The binder covers a surface made up of a short helix, nearby strands and the adjoining loops of its target, a cyclophilin TM1367-like domain-containing protein from Actinomycetes.

Target sequence: MAKIVITGDRLTVELTAWEKTKAVHGDVTVPLGSVSEVAVVDHPLDAAKGLRAPGTSVPGVTKAGTWISGGERRFVLASRGERAVRITLTGGSHGNFDELVVAVEDPEARAAEIRTAAGR

Starting binder: DEEEEEFKIFLEFENDDGEPVKLEISFRVLQLDGKEIADVRTPNGTYRVELKEFLEDFRSFIEQLRKNGVPVKIKFGFFDDLFEEEEELQ

All structures here are computed, and all effects on binding are predicted from those models, not measured. Each trial edits the template, meaning the best design so far, initially the starting binder.

## Trial 1

What does D16E/T42I do, lengthening an acidic loop residue and making a third-strand site nonpolar?

Result: The design ranks lower and is dropped. Neither it nor the template docks reliably, so contacts cannot explain why.

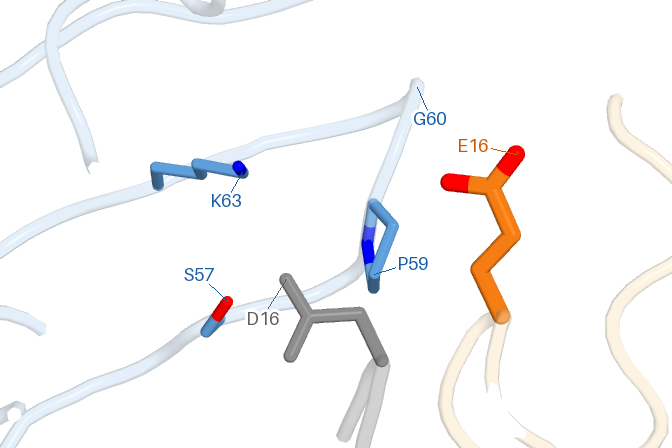
D16E, with the old side chain gray, the new one orange, and target Ser57, Pro59, Gly60 and Lys63 blue. Dashes in these pictures mark polar contacts in a single prediction; the text counts only contacts that most of the models share.

## Trial 2

How does D16L/L65I fare, removing a loop charge and moving a side-chain branch in the helix?

Result: Computed binding goes down, and the template stays. The binder's placement remains uncertain, and neither edit can be singled out.

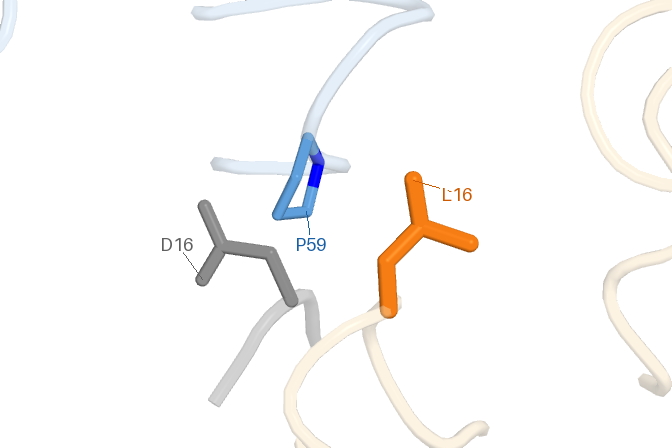
D16L near target Pro59, with the old binder laid onto the new pose.

## Trial 3

What happens when Y47F removes a hydroxyl from the fourth strand?

Result: Predicted binding is essentially unchanged, and Tyr47 stays. The binder still has no dependable position on the target.

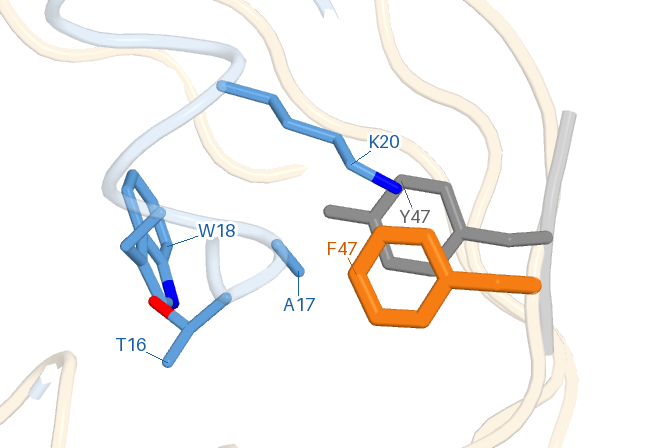
Y47F beside target Thr16, Ala17, Trp18 and Lys20.

## Trial 4

What comes of E19D/V70F, a shorter acid in the second strand and an aromatic ring in a loop?

Result: The pair ranks lower and is discarded. Without a reliable model of the complex, the cause is unclear.

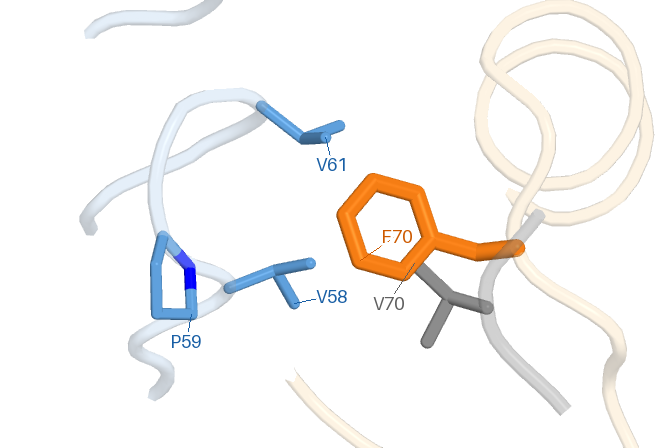
V70F with target Val58, Pro59 and Val61.

## Trial 5

What does E24K do by reversing a charge on the second strand?

Result: Computed binding holds about level, and the template stays. The lysine only grazes target Thr21.

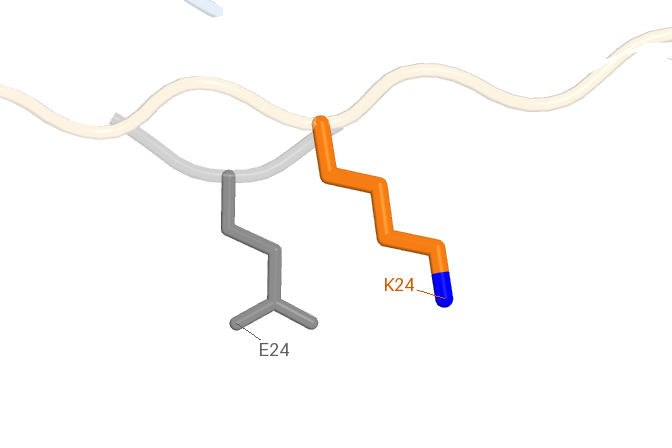
E24K, with no target residue close enough to draw.

## Trial 6

How does D17V fare, trading a loop acid for a small hydrophobic residue?

Result: Predicted binding is reduced, so binder Asp17 remains. Docking is uncertain before and after, leaving no contacts to compare.

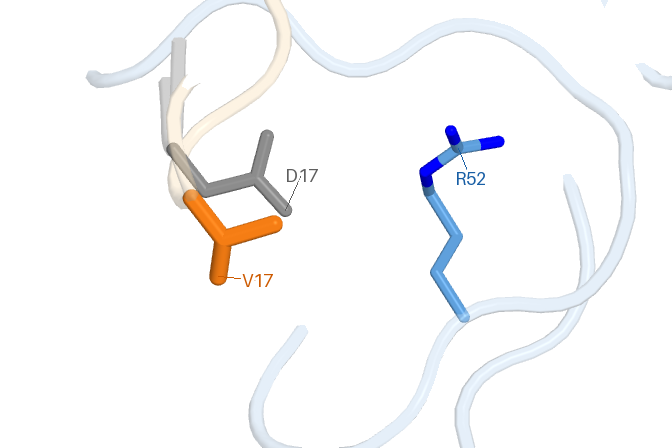
D17V near target Arg52.

## Trial 7

What happens when V21D puts an acid in place of a second-strand valine?

Result: The design ranks higher and becomes the template. Where the binder had no reliable placement, its Asp21 now forms a salt bridge with target Arg52 and a hydrogen bond to the backbone of target Ser57. Valine's side chain can make neither, so the carboxylate probably helps fix the binder's position.

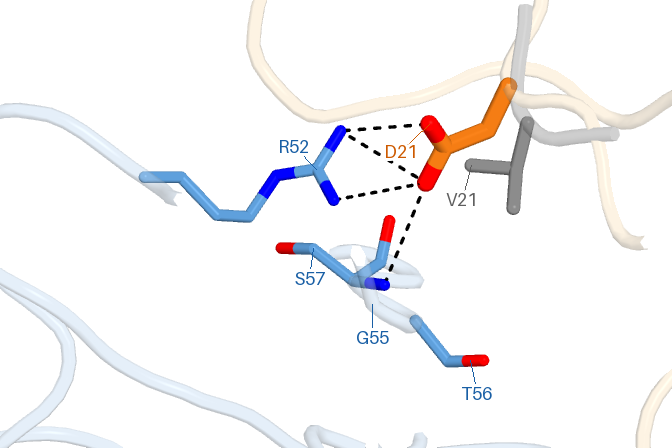
V21D with target Arg52, Gly55, Thr56 and Ser57.

## Trial 8

What follows from V49T, which swaps a methyl for a hydroxyl on the fourth strand?

Result: Computed binding goes up, and the edit is carried forward. Threonine is shaped much like valine and likewise rests against target Ala17, while binder Phe13 loses contact with target Thr56. These contacts do not explain the gain.

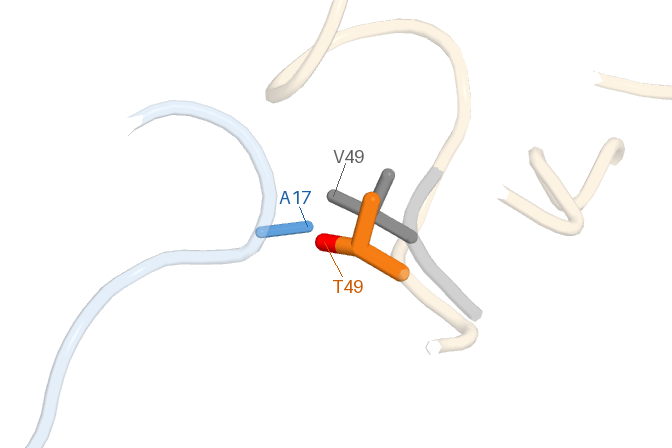
V49T beside target Ala17.

## Trial 9

How does F61Y fare, adding a hydroxyl to a ring on the binder's helix?

Result: The modelled interface deteriorates sharply, and Phe61 stays. It nestles among target Trp18, Lys22 and Thr56, whereas the tyrosine variant cannot be placed reliably. The site may lack room or a hydrogen-bond partner for the hydroxyl.

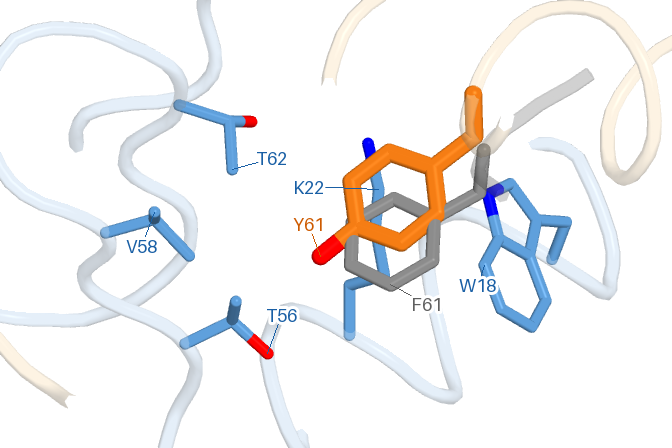
F61Y among target Trp18, Lys22, Thr56, Val58 and Thr62.

## Trial 10

What does G77I do, adding a branched side chain to the fifth strand?

Result: The design ranks about the same and is not kept. Neither residue touches the target consistently. Binder Phe13, Leu23 and Val40 gain contacts with target Thr56, Thr21 and Ala17, respectively, to no evident benefit.

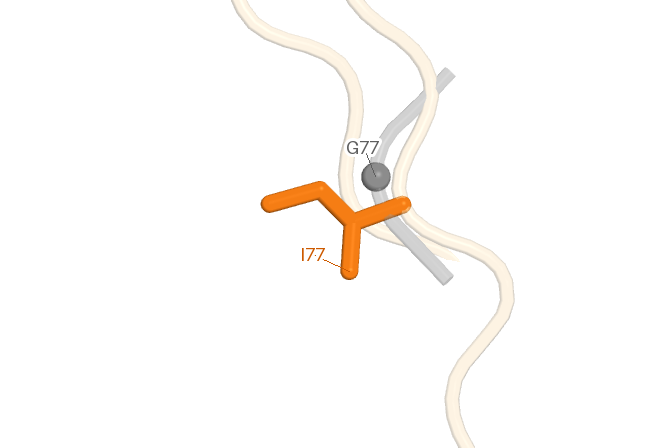
G77I, with no target residue near enough to show.

## Trial 11

What comes of D16F/Q64F, which places aromatic rings in a loop and the helix?

Result: Predicted binding is greatly reduced, and the pair is dropped. In the template, Asp16 lies against target Pro59, while Gln64 touches target Val61 and Thr62 and hydrogen-bonds to target Ser79. The variant no longer docks convincingly. Added bulk or lost polar groups could be responsible, at either site.

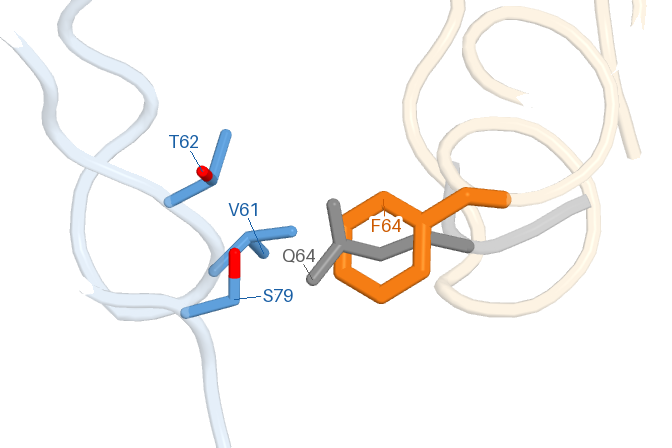
Q64F with target Val61, Thr62 and Ser79.

## Trial 12

How does F58M/N68Y fare, removing one ring from the helix and adding another farther along?

Result: The modelled interface improves greatly, and both edits join the template. Binder Met58 keeps phenylalanine's contact with target Trp18. Binder Asn68 touches target Val61 and hydrogen-bonds to target Arg80, whereas Tyr68 lies against both. Binder Leu23 also reaches target Thr21, and binder Phe61 takes over from Gln64 against target Thr62. Tyrosine's broad face and methionine's flexibility may improve the fit, but their contributions cannot be separated.

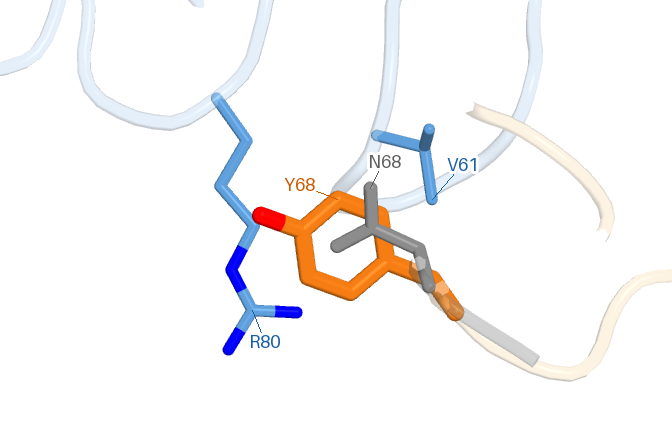
N68Y beside target Val61 and Arg80.

## Trial 13

What happens when N44A trims a loop amide to a methyl?

Result: Computed binding barely moves, and Asn44 stays. Alanine gives up a hydrogen bond to the backbone of target His25 but still touches that residue and adds target Val24, while binder Thr42 settles against target Thr21. The extra packing may offset the lost bond.

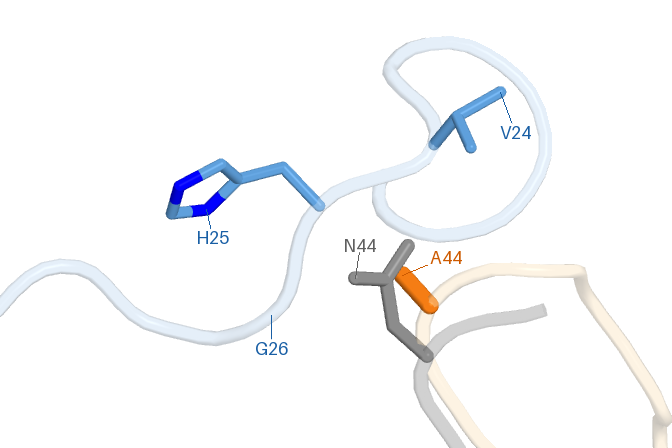
N44A with target Val24, His25 and Gly26.

## Trial 14

What does T42E do, bringing a longer, charged side chain to the third strand?

Result: The design ranks far lower and is discarded. Threonine only brushes target Thr21, whereas glutamate presses against it and forms a hydrogen bond. Binder Asp16 gains a salt bridge to target Lys63, and binder Tyr47 gains packing and a backbone hydrogen bond at target Ala17, but binder Asn44 loses its bond to target His25. Since N44A tolerates that loss, the cost of partly burying a charge may be the better explanation.

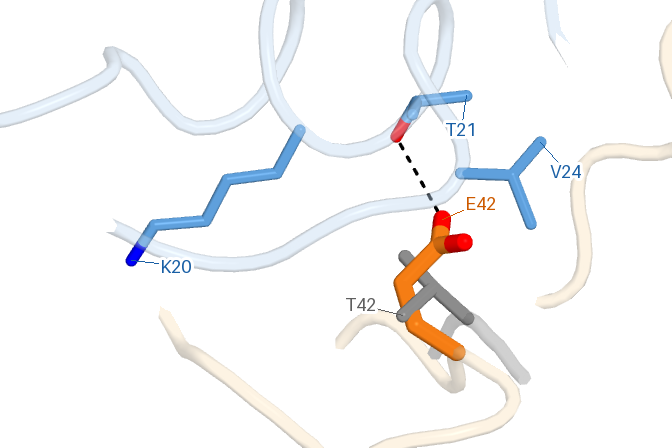
T42E near target Lys20, Thr21 and Val24.

## Trial 15

What follows when L23I moves a side-chain branch on the second strand?

Result: Predicted binding is roughly unchanged, and Leu23 remains. Isoleucine keeps the contact with target Trp18 and exchanges target Thr21 and Lys22 for Thr56, suggesting that either hydrophobic shape can serve.

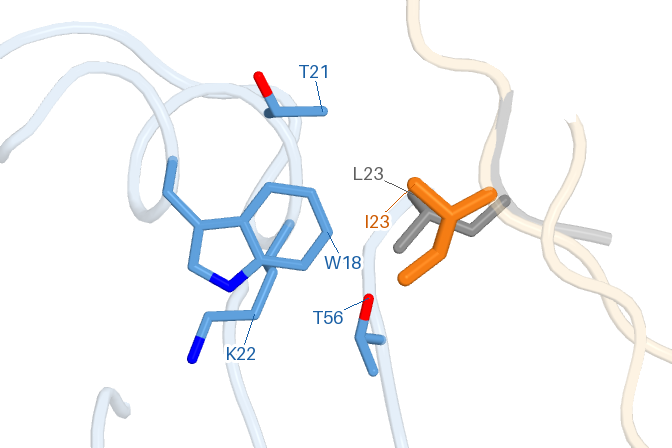
L23I among target Trp18, Thr21, Lys22 and Thr56.

## Trial 16

How does E19N/I25F fare, removing a charge and adding a ring on the second strand?

Result: Computed binding goes down, and the template stays. Binder position 19 makes no lasting contact either way. Phe25 keeps isoleucine's contact with target Trp18 and adds target Thr21. Binder Thr42 and Asn44 gain packing on target Thr21 and Val24, respectively, but Asn44 loses its bond to target His25. The ring may shift the fit, though its effect is not isolated.

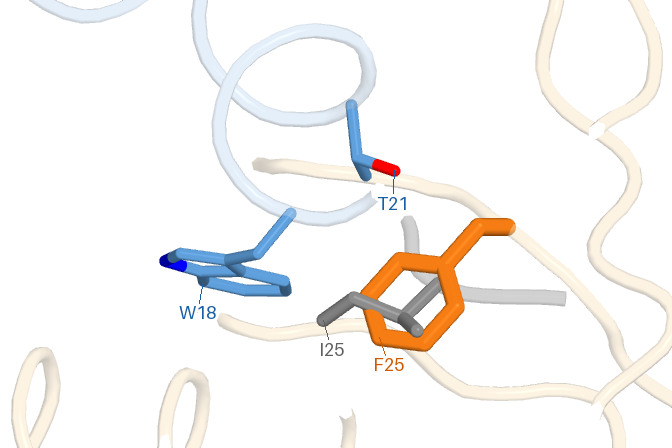
I25F beside target Trp18 and Thr21.

## Trial 17

What happens when L82G removes a loop side chain near the binder's end?

Result: The ranking is about level, and the edit is not kept. Neither residue has a persistent target contact, which probably explains the lack of effect.

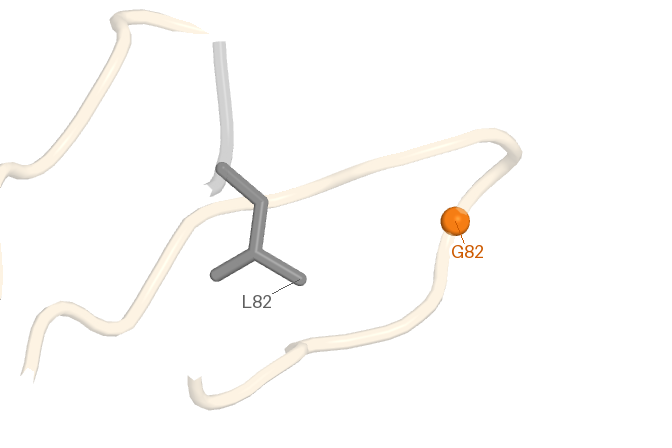
L82G, with the old binder laid onto the new pose and no target residue close enough to draw.

## Trial 18

What comes of I25V/Y68I, which shrinks side chains in the second strand and the helix?

Result: The modelled interface deteriorates, and the pair is dropped. Binder Val25 still meets target Trp18, and binder Ile68 still meets target Val61 and Arg80. Binder Gln64 loses its hydrogen bond to target Ser79, although binder Asp16 gains contact with target Ser57 and a salt bridge to target Lys63, and binder Leu65 reaches target Val61. Smaller side chains may cover the same partners less fully, but either edit could be responsible.

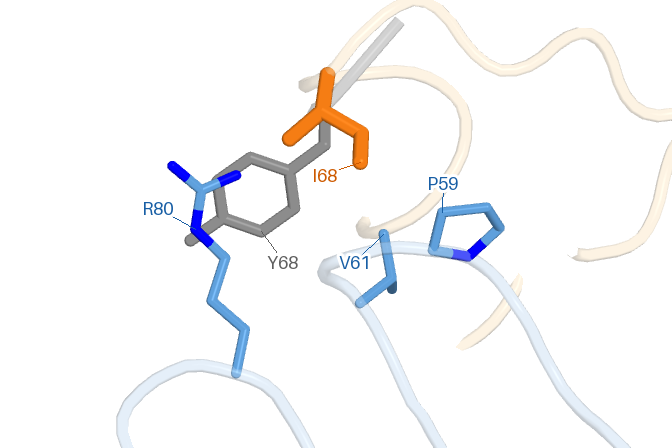
Y68I with target Pro59, Val61 and Arg80.

## The final design

The best design comes from trial 12. It carries V21D/V49T/F58M/N68Y, ranks far higher than the start and has a confidently predicted interface.

Final sequence: DEEEEEFKIFLEFENDDGEPDKLEISFRVLQLDGKEIADVRTPNGTYRTELKEFLEDMRSFIEQLRKYGVPVKIKFGFFDDLFEEEEELQ

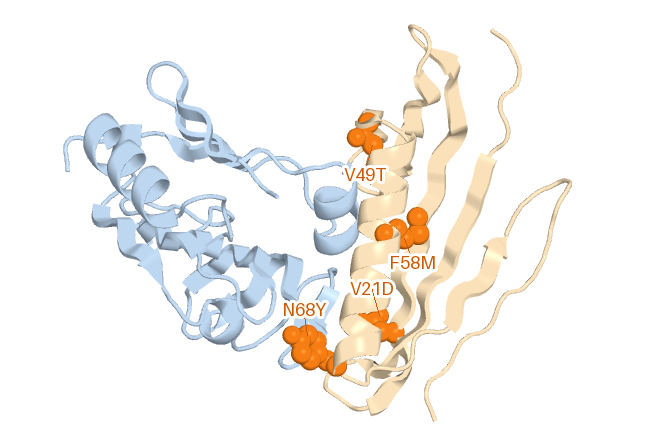
The whole final complex, with the target pale blue, the binder pale orange and side chains that differ from the start as orange spheres.

## What does this target want from a binder?

The predictions favor a hydrophobic cluster around target Trp18, supplied by binder Leu23, Ile25, Phe54, Met58 and Phe61. Binder Phe13, Leu65 and Val70 cover a second nonpolar spot at target Val58.

Around these, the models favor an acid at binder position 21 facing target Arg52, and threonine over valine at 49 against target Ala17. Tyrosine at 68, lying on target Val61 and Arg80, is favored in combination with methionine at 58. Polar binder residues Asp16, Asn44 and Gln64 hydrogen-bond to target Ser57, His25 and Ser79, respectively, though alanine does about as well at 44.

The predictions argue most clearly against tyrosine at binder position 61 and glutamate at 42. From paired edits alone, they also caution against phenylalanines at 16 and 64, resizing Ile25 and shrinking Tyr68. Extra contacts do not by themselves raise predicted binding.